The starting design was a nanobody modelled against a thioesterase superfamily protein from Actinomycetes, with its CDR3 lying along a target strand and its framework and CDR2 resting on a helix and the loop after it. Structures and outcomes alike were computed, so every change in binding described here is a prediction rather than a measurement.

The target, possibly one domain of the full protein: MDAYGHVNNAVFVRYLEEARIDFLFRPDKDFKQGSVVTRHEIDYKRQLVHRHAPVDIELWVEEIRAASFKVAYEVKDPGQVYVRATTVIVPFDFQAQRPRRLTAEEREFLEEYRDTEDGPDDKKRRIGDEAVAA

The starting nanobody: EVQLVESGGGLVQAGGSLRLFCAASGFTFSDYDMAWLRQAPGKRREWVALIYSSGRPYYAKSVKDRFTISRDNAKNTVSLQMNSLKPEDTAIYFCAKADLGPGRAKISWGQGTQVTVSS

The two are predicted to dock like this:
Amino acid sequence: MDAYGHVNNAVFVRYLEEARIDFLFRPDKDFKQGSVVTRHEIDYKRQLVHRHAPVDIELWVEEIRAASFKVAYEVKDPGQVYVRATTVIVPFDFQAQRPRRLTAEEREFLEEYRDTEDGPDDKKRRIGDEAVAA
Amino acid sequence: EVQLVESGGGLVQAGGSLRLFCAASGFTFSDYDMAWLRQAPGKRREWVALIYSSGRPYYAKSVKDRFTISRDNAKNTVSLQMNSLKPEDTAIYFCAKADLGPGRAKISWGQGTQVTVSS
């Protein structure tokens, strides 16, 4: 919190980290292998007054490569975006101390969260990578 | 507006039980997955249990077989029965509304209820 009662920039980075960890380490998914962050890009759109009630963080996957992926976020309220950000993440084998490739299971999980922020993308909107029940 | 109000926390001796409750409002409860997460002092928030809108539950390994998540779609409530409590279960417990895709994921949680397990 800064001197004016707003959430400071470092606290936003913590919010993004918490959201990412919650997303990756879900009890219904097996995404337990390690990873490291190599890059953050953060665009501070509006100041957020510090408040007791939580702010919404939406998270999706913008890019999946064989040995990295990019997560995108919006920190927001209805009709108002405070922060837009991306994080590049590299799967990492901490025992071997080297980058590793995404597993097929990890890729399949991340593929569920590919999104187009910018509106209708037939692939995302259909859930309809499957036949739609009538 | 989404509101999640936790209750049922308190102080309990190791080996004891507590039942947490969450009253949810501001959304169509039966359409969303719900969860409990927890955060101990100085530690990262972690999942405790997730329950799909269908009622299918998932648990963190550390609480499996000791905790039970359930939901009542008629009352818009989620509960967490916690048995065989250990001092390491001491934390603030948060009820969460989980919108887990496909596409964008979003988790919203309440202010939490304190659970303290004495040794």
């Amino acid at each position: 919190m800064d001197a004016y009662g707003h959430v400071n920039n470092a606290v936003f980075v913590r919010y993004l980290e918490e959201a990412r960890i919650d997303f990756l380490f879900r009890p219904d998914k097996d995404f337990k292998q390690g990873s490291v962050v190599t890059r953050h890009e953060i665009d501070y759109k509006r100041q957020l007054v510090h408040r007791h009630a939580p702010v919404d963080i939406e998270l999706w996957v913008e890019e999946i490569r064989a040995a990295s992926f990019k997560v995108a976020y919006e920190v927001k309220d209805p009709g108002q975006v405070y922060v837009r950000a991306t994080t590049v993440i590299v799967p990492f084998d901490f025992q071997a101390q080297r980058p590793r490739r995404l597993t097929a299971e990890e890729r399949e999980f991340l593929e569920e969260y590919r999104d187009t922020e910018d509106g209708p993308d037939d692939k995302k909107r259909r859930i309809g990578d499957e036949a739609v029940a009538a | 507006e989404v509101q999640l109000v936790e209750s049922g926390g308190g102080l309990v001796q190791a080996g004891g039980s507590l039942r947490l409750f969450c009253a949810a409002s501001g959304f169509t409860f039966s359409d969303y997955d719900m969860a409990w997460l927890r955060q101990a002092p100085g530690k990262r928030r972690e999942w405790v249990a997730l329950i799909y809108s269908s009622g299918r539950p998932y648990y963190a390994k550390s609480v499996k077989d000791r905790f039970t998540i359930s939901r009542d779609n008629a009352k818009n409530t989620v509960s967490l029965q916690m048995n065989s409590l250990k001092p390491e279960d001491t934390a603030i417990y948060f009820c969460a509304k989980a919108d887990l895709g496909p596409g964008r994921a979003k988790i919203s949680w309440g202010q939490g209820t304190q659970v303290t397990v004495s040794s």

Numbering runs sequentially along each chain, without an antibody scheme. In the binder's framework, Arg45 formed a salt bridge with target Asp22, and Trp47 lay against target Asp22, Arg26 and Pro27. Leu50, Tyr52 and Tyr58 of CDR2 covered target Pro27 and Asp28. In CDR3, Ala105 made a backbone hydrogen bond with target Leu59, flanked by Arg104 and Lys106, which met acidic side chains. This design was the first reference, the running best on which each variant was built and against which it was judged.

Leu50Trp/Arg104Tyr came out far behind in the prediction. No reliable pose emerged, so the new contacts were unknown. Binder Arg104 had rested on target Trp60 and formed salt bridges with Glu58, Glu74 and Asp115, which tyrosine cannot do. Tryptophan in CDR2 may also have crowded target Pro27 and Asp28, and the two effects could not be separated.

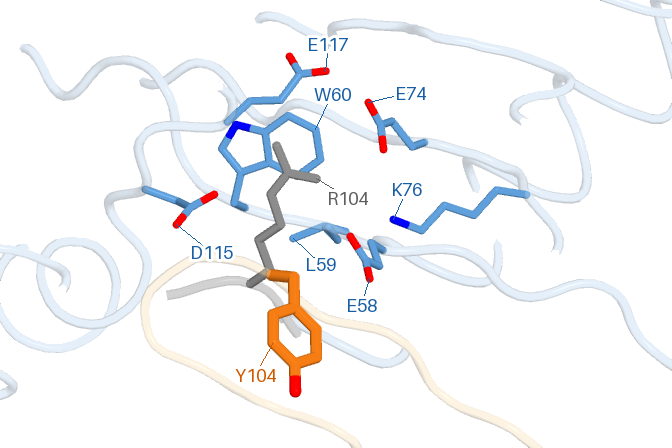
Arg104Tyr is laid onto the reference pose near target Glu58, Trp60 and Asp115, with the old side chain gray, the new one orange and target residues blue. Here and below, any dashes link polar atoms that lie close in one sampled model; only those that persist from model to model count as bonds in the text.

Lys106Arg was computed to be favorable and became the reference. The CDR3 lysine had paired with target Asp56; arginine still lay against Asp56 but paired with Glu58, despite the nearby positive charge of target Lys76. Binder Val2, Leu37 and Arg45 also gained contacts with target Pro54, Asp22 and Glu18, respectively, while Arg104 lost its bridge to target Glu74. The benefit may thus have involved more than the edited side chain.

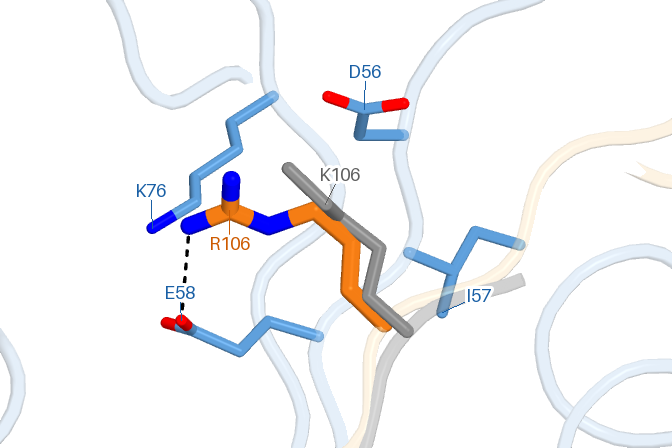
Lys106Arg is shown with target Asp56, Glu58 and Lys76.

Ser108Tyr was computed to be strongly unfavorable. Serine at this CDR3 position had sat against target Pro54 and hydrogen-bonded to Asp56, whereas tyrosine held no lasting contact, and the framework contacts just gained disappeared. Both residues carry a hydroxyl, but the ring probably placed it too far from the backbone to serve the same purpose.

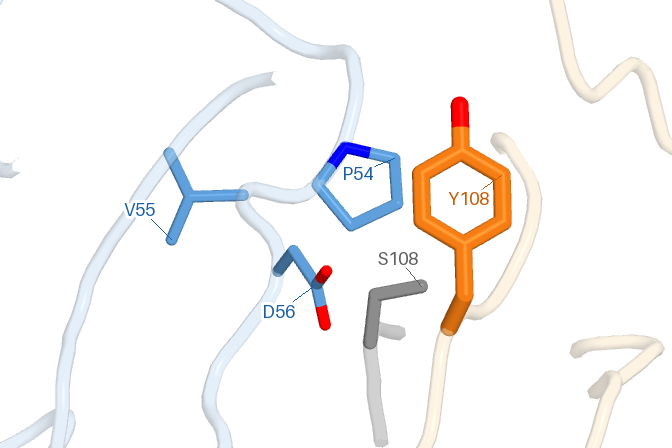
Ser108Tyr appears beside target Pro54, Val55 and Asp56.

The CDR3 variant Lys97Ile/Asp99Gln/Leu100Val/Pro102Trp fell far behind in the prediction. Ile97 lost a faint contact with target Asp56, and Gln99 exchanged a salt bridge to target Arg126 for a backbone hydrogen bond to Arg26. Val100 stayed on target Arg26 without the backbone bond to Tyr113, while Trp102 met target Glu112 in place of Arg125. The lost polar contacts may have mattered, but no single edit could be blamed.

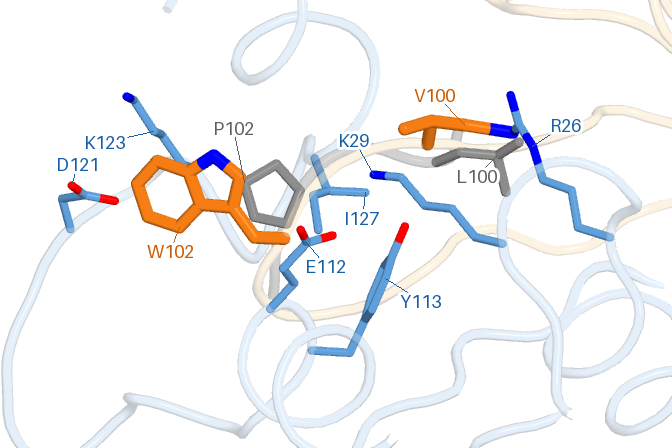
Pro102Trp and Leu100Val are drawn with target Arg26, Glu112 and Tyr113.

For Asp99Glu/Arg104Ser, the computed change was strongly unfavorable. The binder could not be placed with confidence. In the reference, its Asp99 paired with target Arg126, and its Arg104 with target Glu58 and Asp115. Glutamate kept the charge, whereas serine gave up both charge and reach, making Arg104Ser the likelier cause.

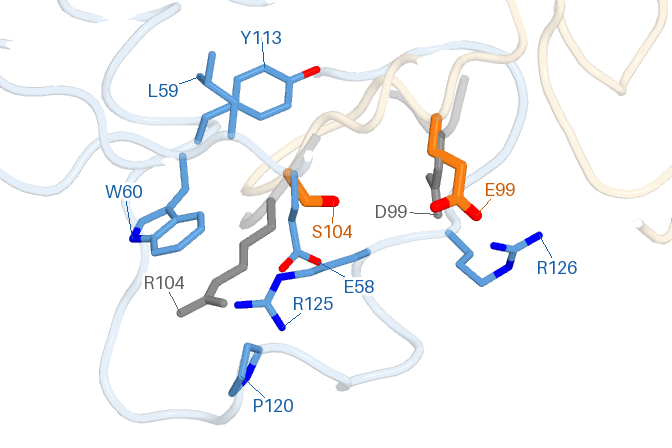
Arg104Ser and Asp99Glu are laid onto the reference pose near target Glu58, Trp60 and Arg126.

Arg56His, in CDR2, came out behind in the prediction. Arginine had only grazed target Asp129 and Glu130, and histidine grazed Asp129 alone. Farther away, binder Ile107 lost contact with target Asp22, as did binder Trp109 with target Glu18. The faint local contacts did not explain the result.

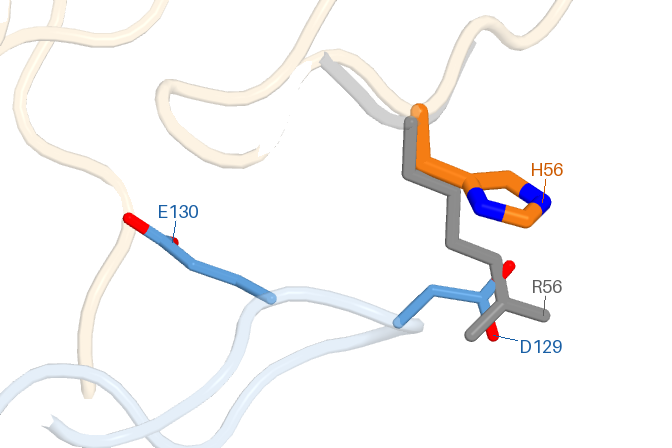
Arg56His is shown with target Asp129 and Glu130.

The prediction put Arg56Pro/Arg104Tyr far behind the reference. Pro56 had no persistent partner, and Tyr104 touched target Glu58 but lost Trp60 and the salt bridges to Glu58 and Asp115. The binder shifted, its Leu50 leaving target Pro27 and its Ile107 leaving target Asp22. A neutral ring seemed poorly suited to the acidic patch, although proline may also have altered the CDR2 backbone.

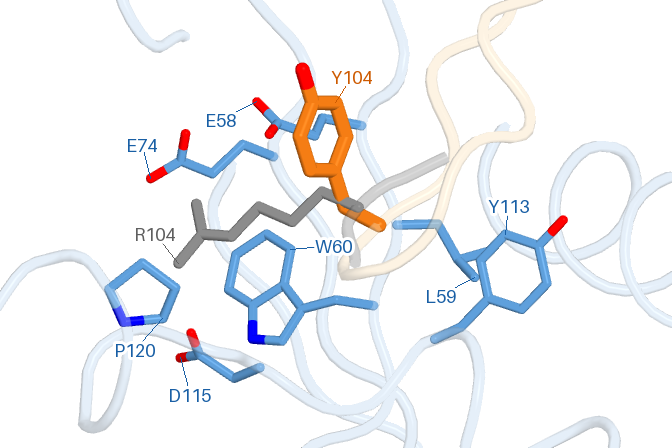
Arg104Tyr appears among target Glu58, Trp60 and Asp115.

Ala105Lys/Arg106Gln was computed to be unfavorable by a wide margin. Its placement on the target was uncertain. Binder Ala105 had nestled against target Phe23 and Tyr113, a largely nonpolar site where a charged lysine could be costly to bury. Glutamine also removed the charge that had paired with target Glu58, so either edit could have contributed.

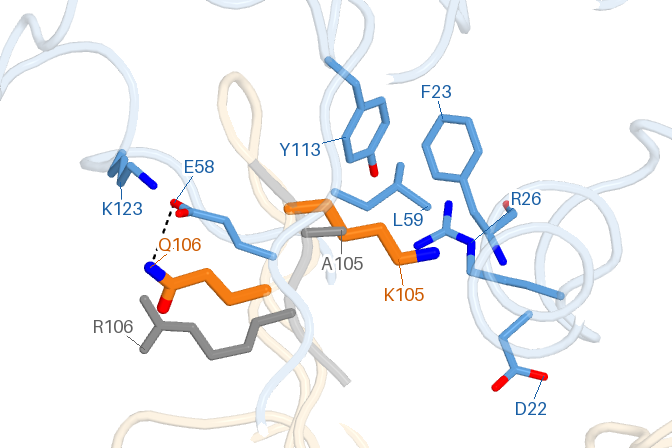
Ala105Lys and Arg106Gln are drawn with target Phe23, Glu58 and Tyr113.

Arg56Lys left predicted binding essentially unchanged and was not kept. Lysine made no regular contact, so the arginine's brush with target Asp129 and Glu130 appeared dispensable. Unlike histidine, lysine retained a full positive charge near those acidic residues, which may explain why it was better tolerated.

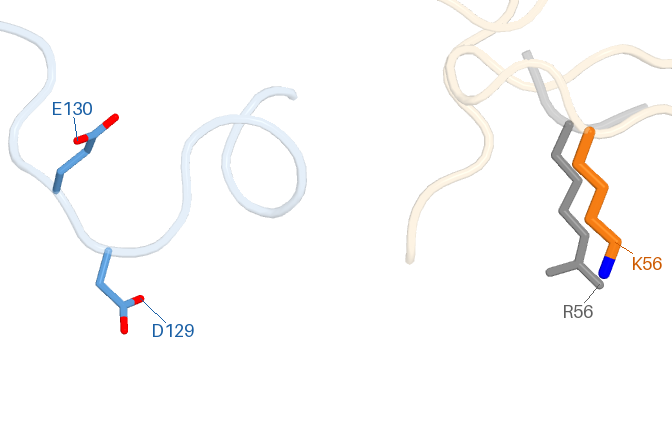
Arg56Lys appears beside target Asp129 and Glu130.

Pro102Val/Arg104Ile came out far behind in the prediction. Val102 lay against target Lys123 and Lys124 instead of Arg125. Ile104 preserved packing with target Glu58 and Trp60 but made no salt bridges, and binder Ser108 lost its hydrogen bond to target Asp56. This suggested that packing alone was insufficient at position 104, though removing the proline may also have loosened CDR3.

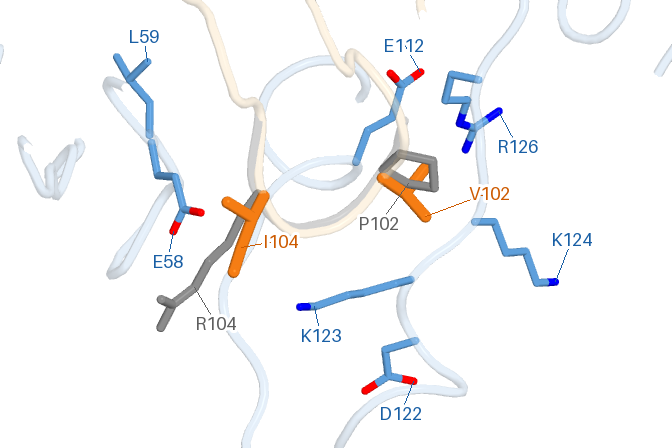
Arg104Ile and Pro102Val are shown with target Glu58, Lys123 and Lys124.

Asp31Glu/Asp99Glu was computed to be about neutral, and the reference stood. Asp31 of CDR1 had lightly touched target Arg126, and Asp99 of CDR3 had formed a salt bridge with it. Neither glutamate held a contact, while binder Arg104 gained a bridge to target Glu117. The link to Arg126 therefore seemed replaceable, strengthening the suspicion that Arg104Ser had caused the earlier loss.

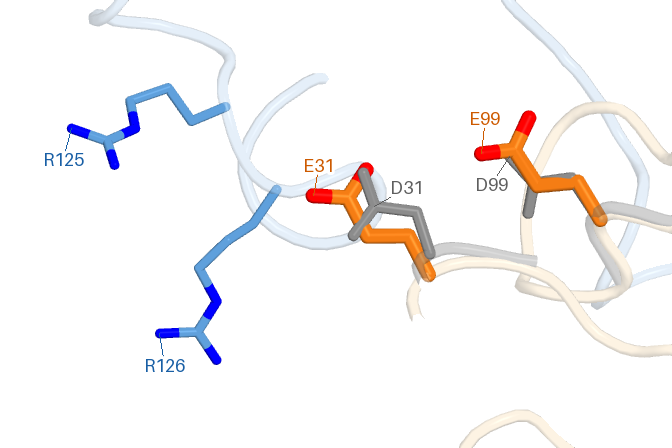
Asp31Glu and Asp99Glu are drawn near target Arg125 and Arg126.

With Ser54Gly/Leu100Phe/Gly101Ser/Ser108Asp, the design dropped far behind in the prediction. Gly54 lost a CDR2 hydrogen bond to target Asp129. Phe100 reproduced leucine's contacts with target Arg26 and Tyr113, and Ser101 only skimmed the latter. Asp108 set a negative charge beside target Asp56, where serine had made a hydrogen bond. That repulsion was a plausible cause, though it was not tested alone.

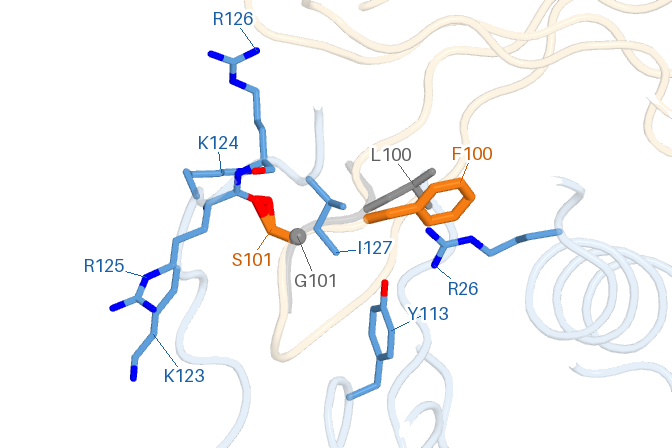
Leu100Phe and Gly101Ser appear with target Arg26, Tyr113 and Arg125.

Lys97Arg/Gly101Arg came out ahead in the prediction, and both edits were carried forward. Where lysine had scarcely reached target Asp56, Arg97 formed a salt bridge. Binder Arg106 also paired with that aspartate and no longer sat close to target Lys76. Arg101 replaced glycine's faint contacts by lying against target Arg126, despite their like charges. Better charge pairing around Asp56 was the simpler explanation, but neither edit was isolated.

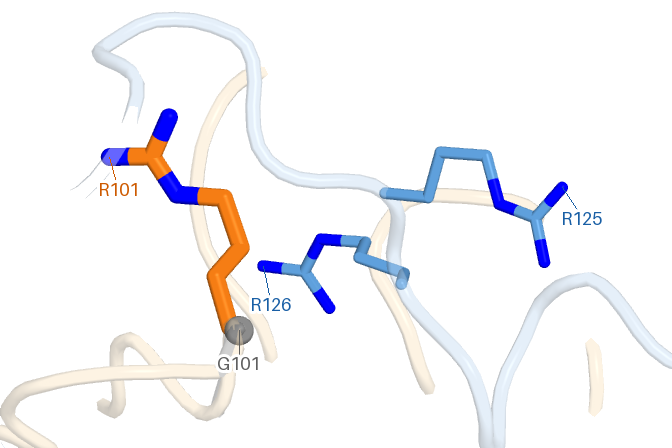
Gly101Arg is shown beside target Arg125 and Arg126.

Asp33His/Asp99Leu/Leu100Asp/Ala105Phe was computed to be favorable and became the reference. His33 in CDR1 just reached target Arg26, and binder position 99 had no stable contact before or after. Asp100 formed a salt bridge with target Arg26 and a hydrogen bond with Tyr113, although it approached the like charge of Asp28. Phe105 kept the backbone bond to target Leu59 and the packing against Phe23 and Tyr113, and extended to Arg26. The new charge pair and a better-filled aromatic site probably helped, in unknown shares.

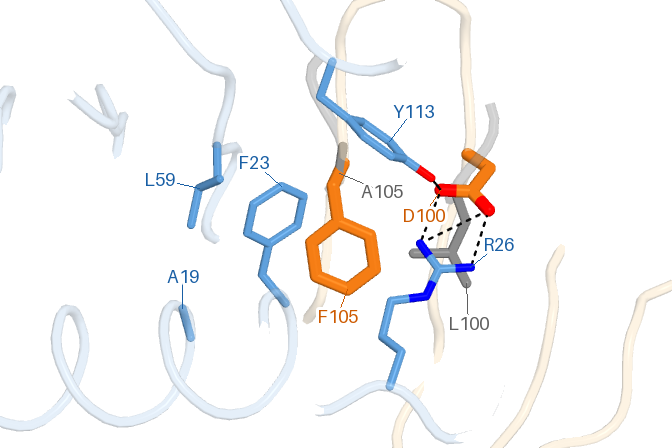
Ala105Phe and Leu100Asp are drawn with target Phe23, Arg26, Leu59 and Tyr113.

Tyr52Thr came out about level in the prediction and was not adopted. Threonine lost the CDR2 tyrosine's hydrogen bond and packing with target Asp28, and binder Leu50 lost contact with target Pro27. These contacts apparently added little, perhaps because water can satisfy an exposed aspartate about equally well.

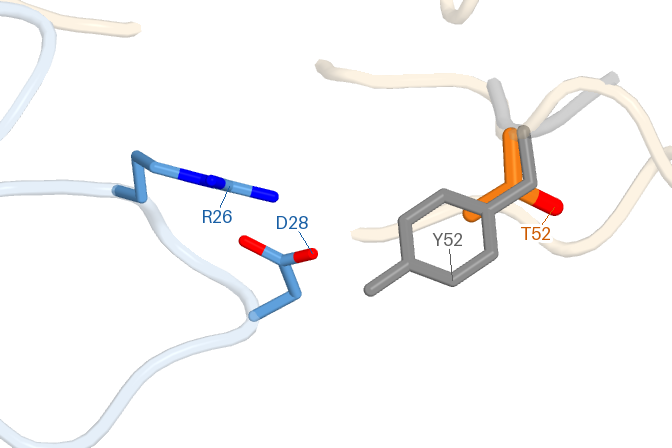
Tyr52Thr appears near target Arg26 and Asp28.

The computed effect of Arg97Lys/Arg104Met/Ile107Tyr/Ser108Arg was strongly unfavorable. No dependable model of the complex resulted. In the reference, binder Arg97 and Ser108 had held target Asp56, and binder Arg104 had bridged to target Glu58 and Asp115. Binder Ile107 had fitted against target Ala19 and Asp22 while pairing its backbone with Ile57. With so much of CDR3 altered, the loss could not be assigned to one edit.

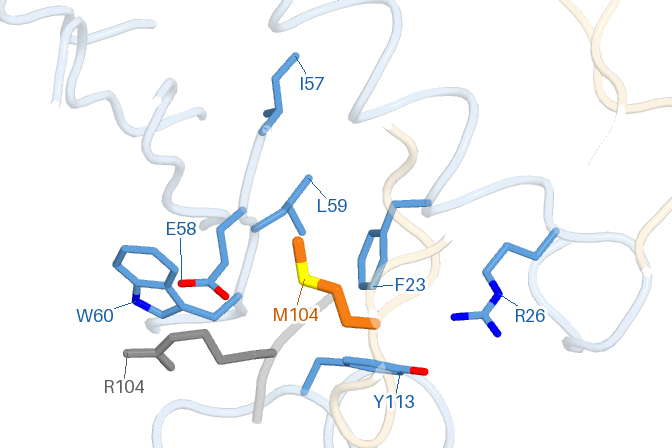
Arg104Met is laid onto the reference pose near target Glu58, Leu59 and Trp60.

Asp100Gly/Arg104Lys also came out far behind in the prediction. Gly100 gave up target Arg26 and Tyr113 for a backbone bond with Asp129, and binder Phe105 traded target Arg26 for Asp22. Lys104 touched target Glu58, Trp60 and Asp115 but formed a salt bridge only with Glu58. Arginine's broad guanidinium group may span these acidic residues better, though the loss of binder Asp100 could equally have been responsible.

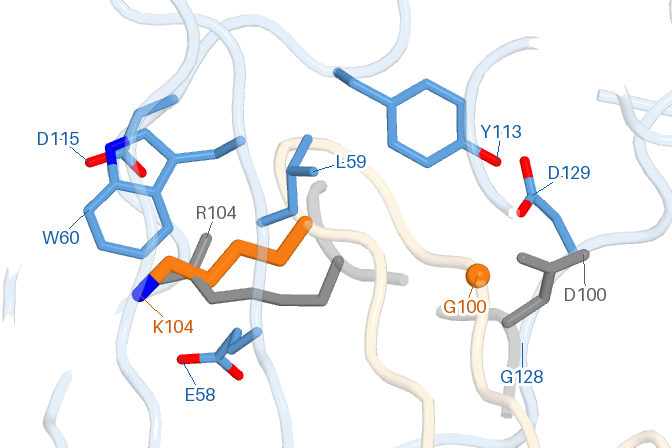
Arg104Lys and Asp100Gly are shown with target Glu58, Trp60, Asp115 and Asp129.

Arg106Ser made little difference to computed binding, and the arginine was retained. Serine only brushed target Ile57 and Glu58, giving up the packing against Asp56 and the salt bridge to Glu58, but it also removed a positive charge from beside target Lys76. These effects may have cancelled, particularly with binder Arg97 now engaging target Asp56.

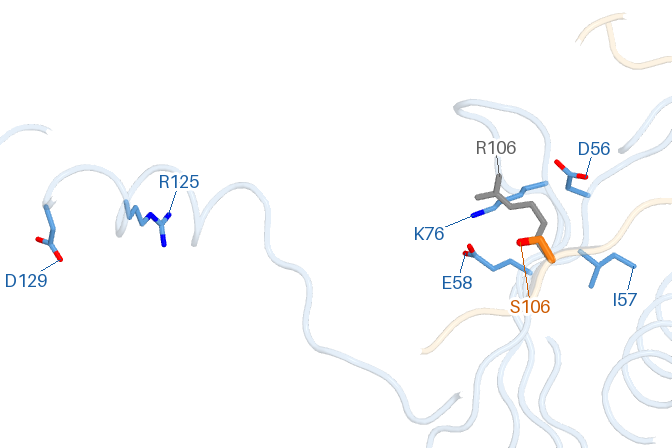
Arg106Ser is drawn with target Asp56, Ile57, Glu58 and Lys76.

The best design overall carried Asp33His/Lys97Arg/Asp99Leu/Leu100Asp/Gly101Arg/Ala105Phe/Lys106Arg. It came out far ahead of the start in the prediction, with a confidently modelled interface.

Its sequence: EVQLVESGGGLVQAGGSLRLFCAASGFTFSDYHMAWLRQAPGKRREWVALIYSSGRPYYAKSVKDRFTISRDNAKNTVSLQMNSLKPEDTAIYFCARALDRPGRFRISWGQGTQVTVSS

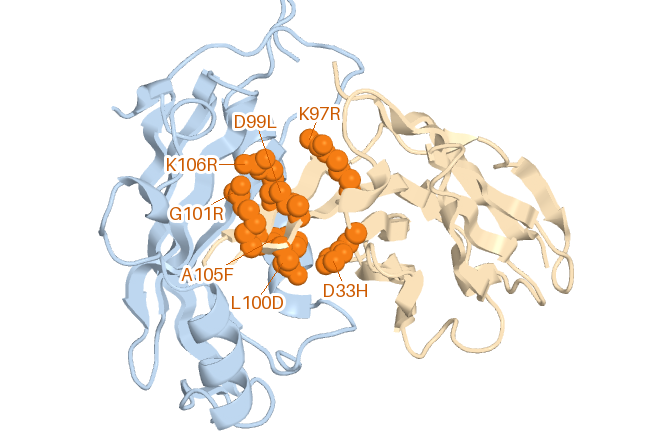
The whole final complex is shown with the target pale blue, the binder pale orange and the side chains that differ from the start as orange spheres.

The predictions favored a CDR3 whose backbone paired with target Ile57 and Leu59 while its side chains complemented the acidic surface alongside. They favored arginine at binder position 104, facing target Glu58, Trp60 and Asp115: every variant that replaced it fell far behind, although each carried other edits too. Target Asp56 was well served by a small hydrogen-bonding serine at binder position 108 and, apparently, by arginine at 97. Aspartate at 100 and phenylalanine at 105, introduced together, offered a countercharge for target Arg26 and a ring for target Phe23 and Tyr113. Binder Arg45 and Trp47 held target Asp22 in both the starting and final designs, but were never edited.

Binder positions 52 and 106 were more forgiving, accepting threonine and serine in the final background, even though arginine had earlier been preferred to lysine at 106. The predictions argued against a bulky ring at 108 and, on the less direct evidence of combined edits, against a charge at 108, lysine at 105 and the loss of Arg104.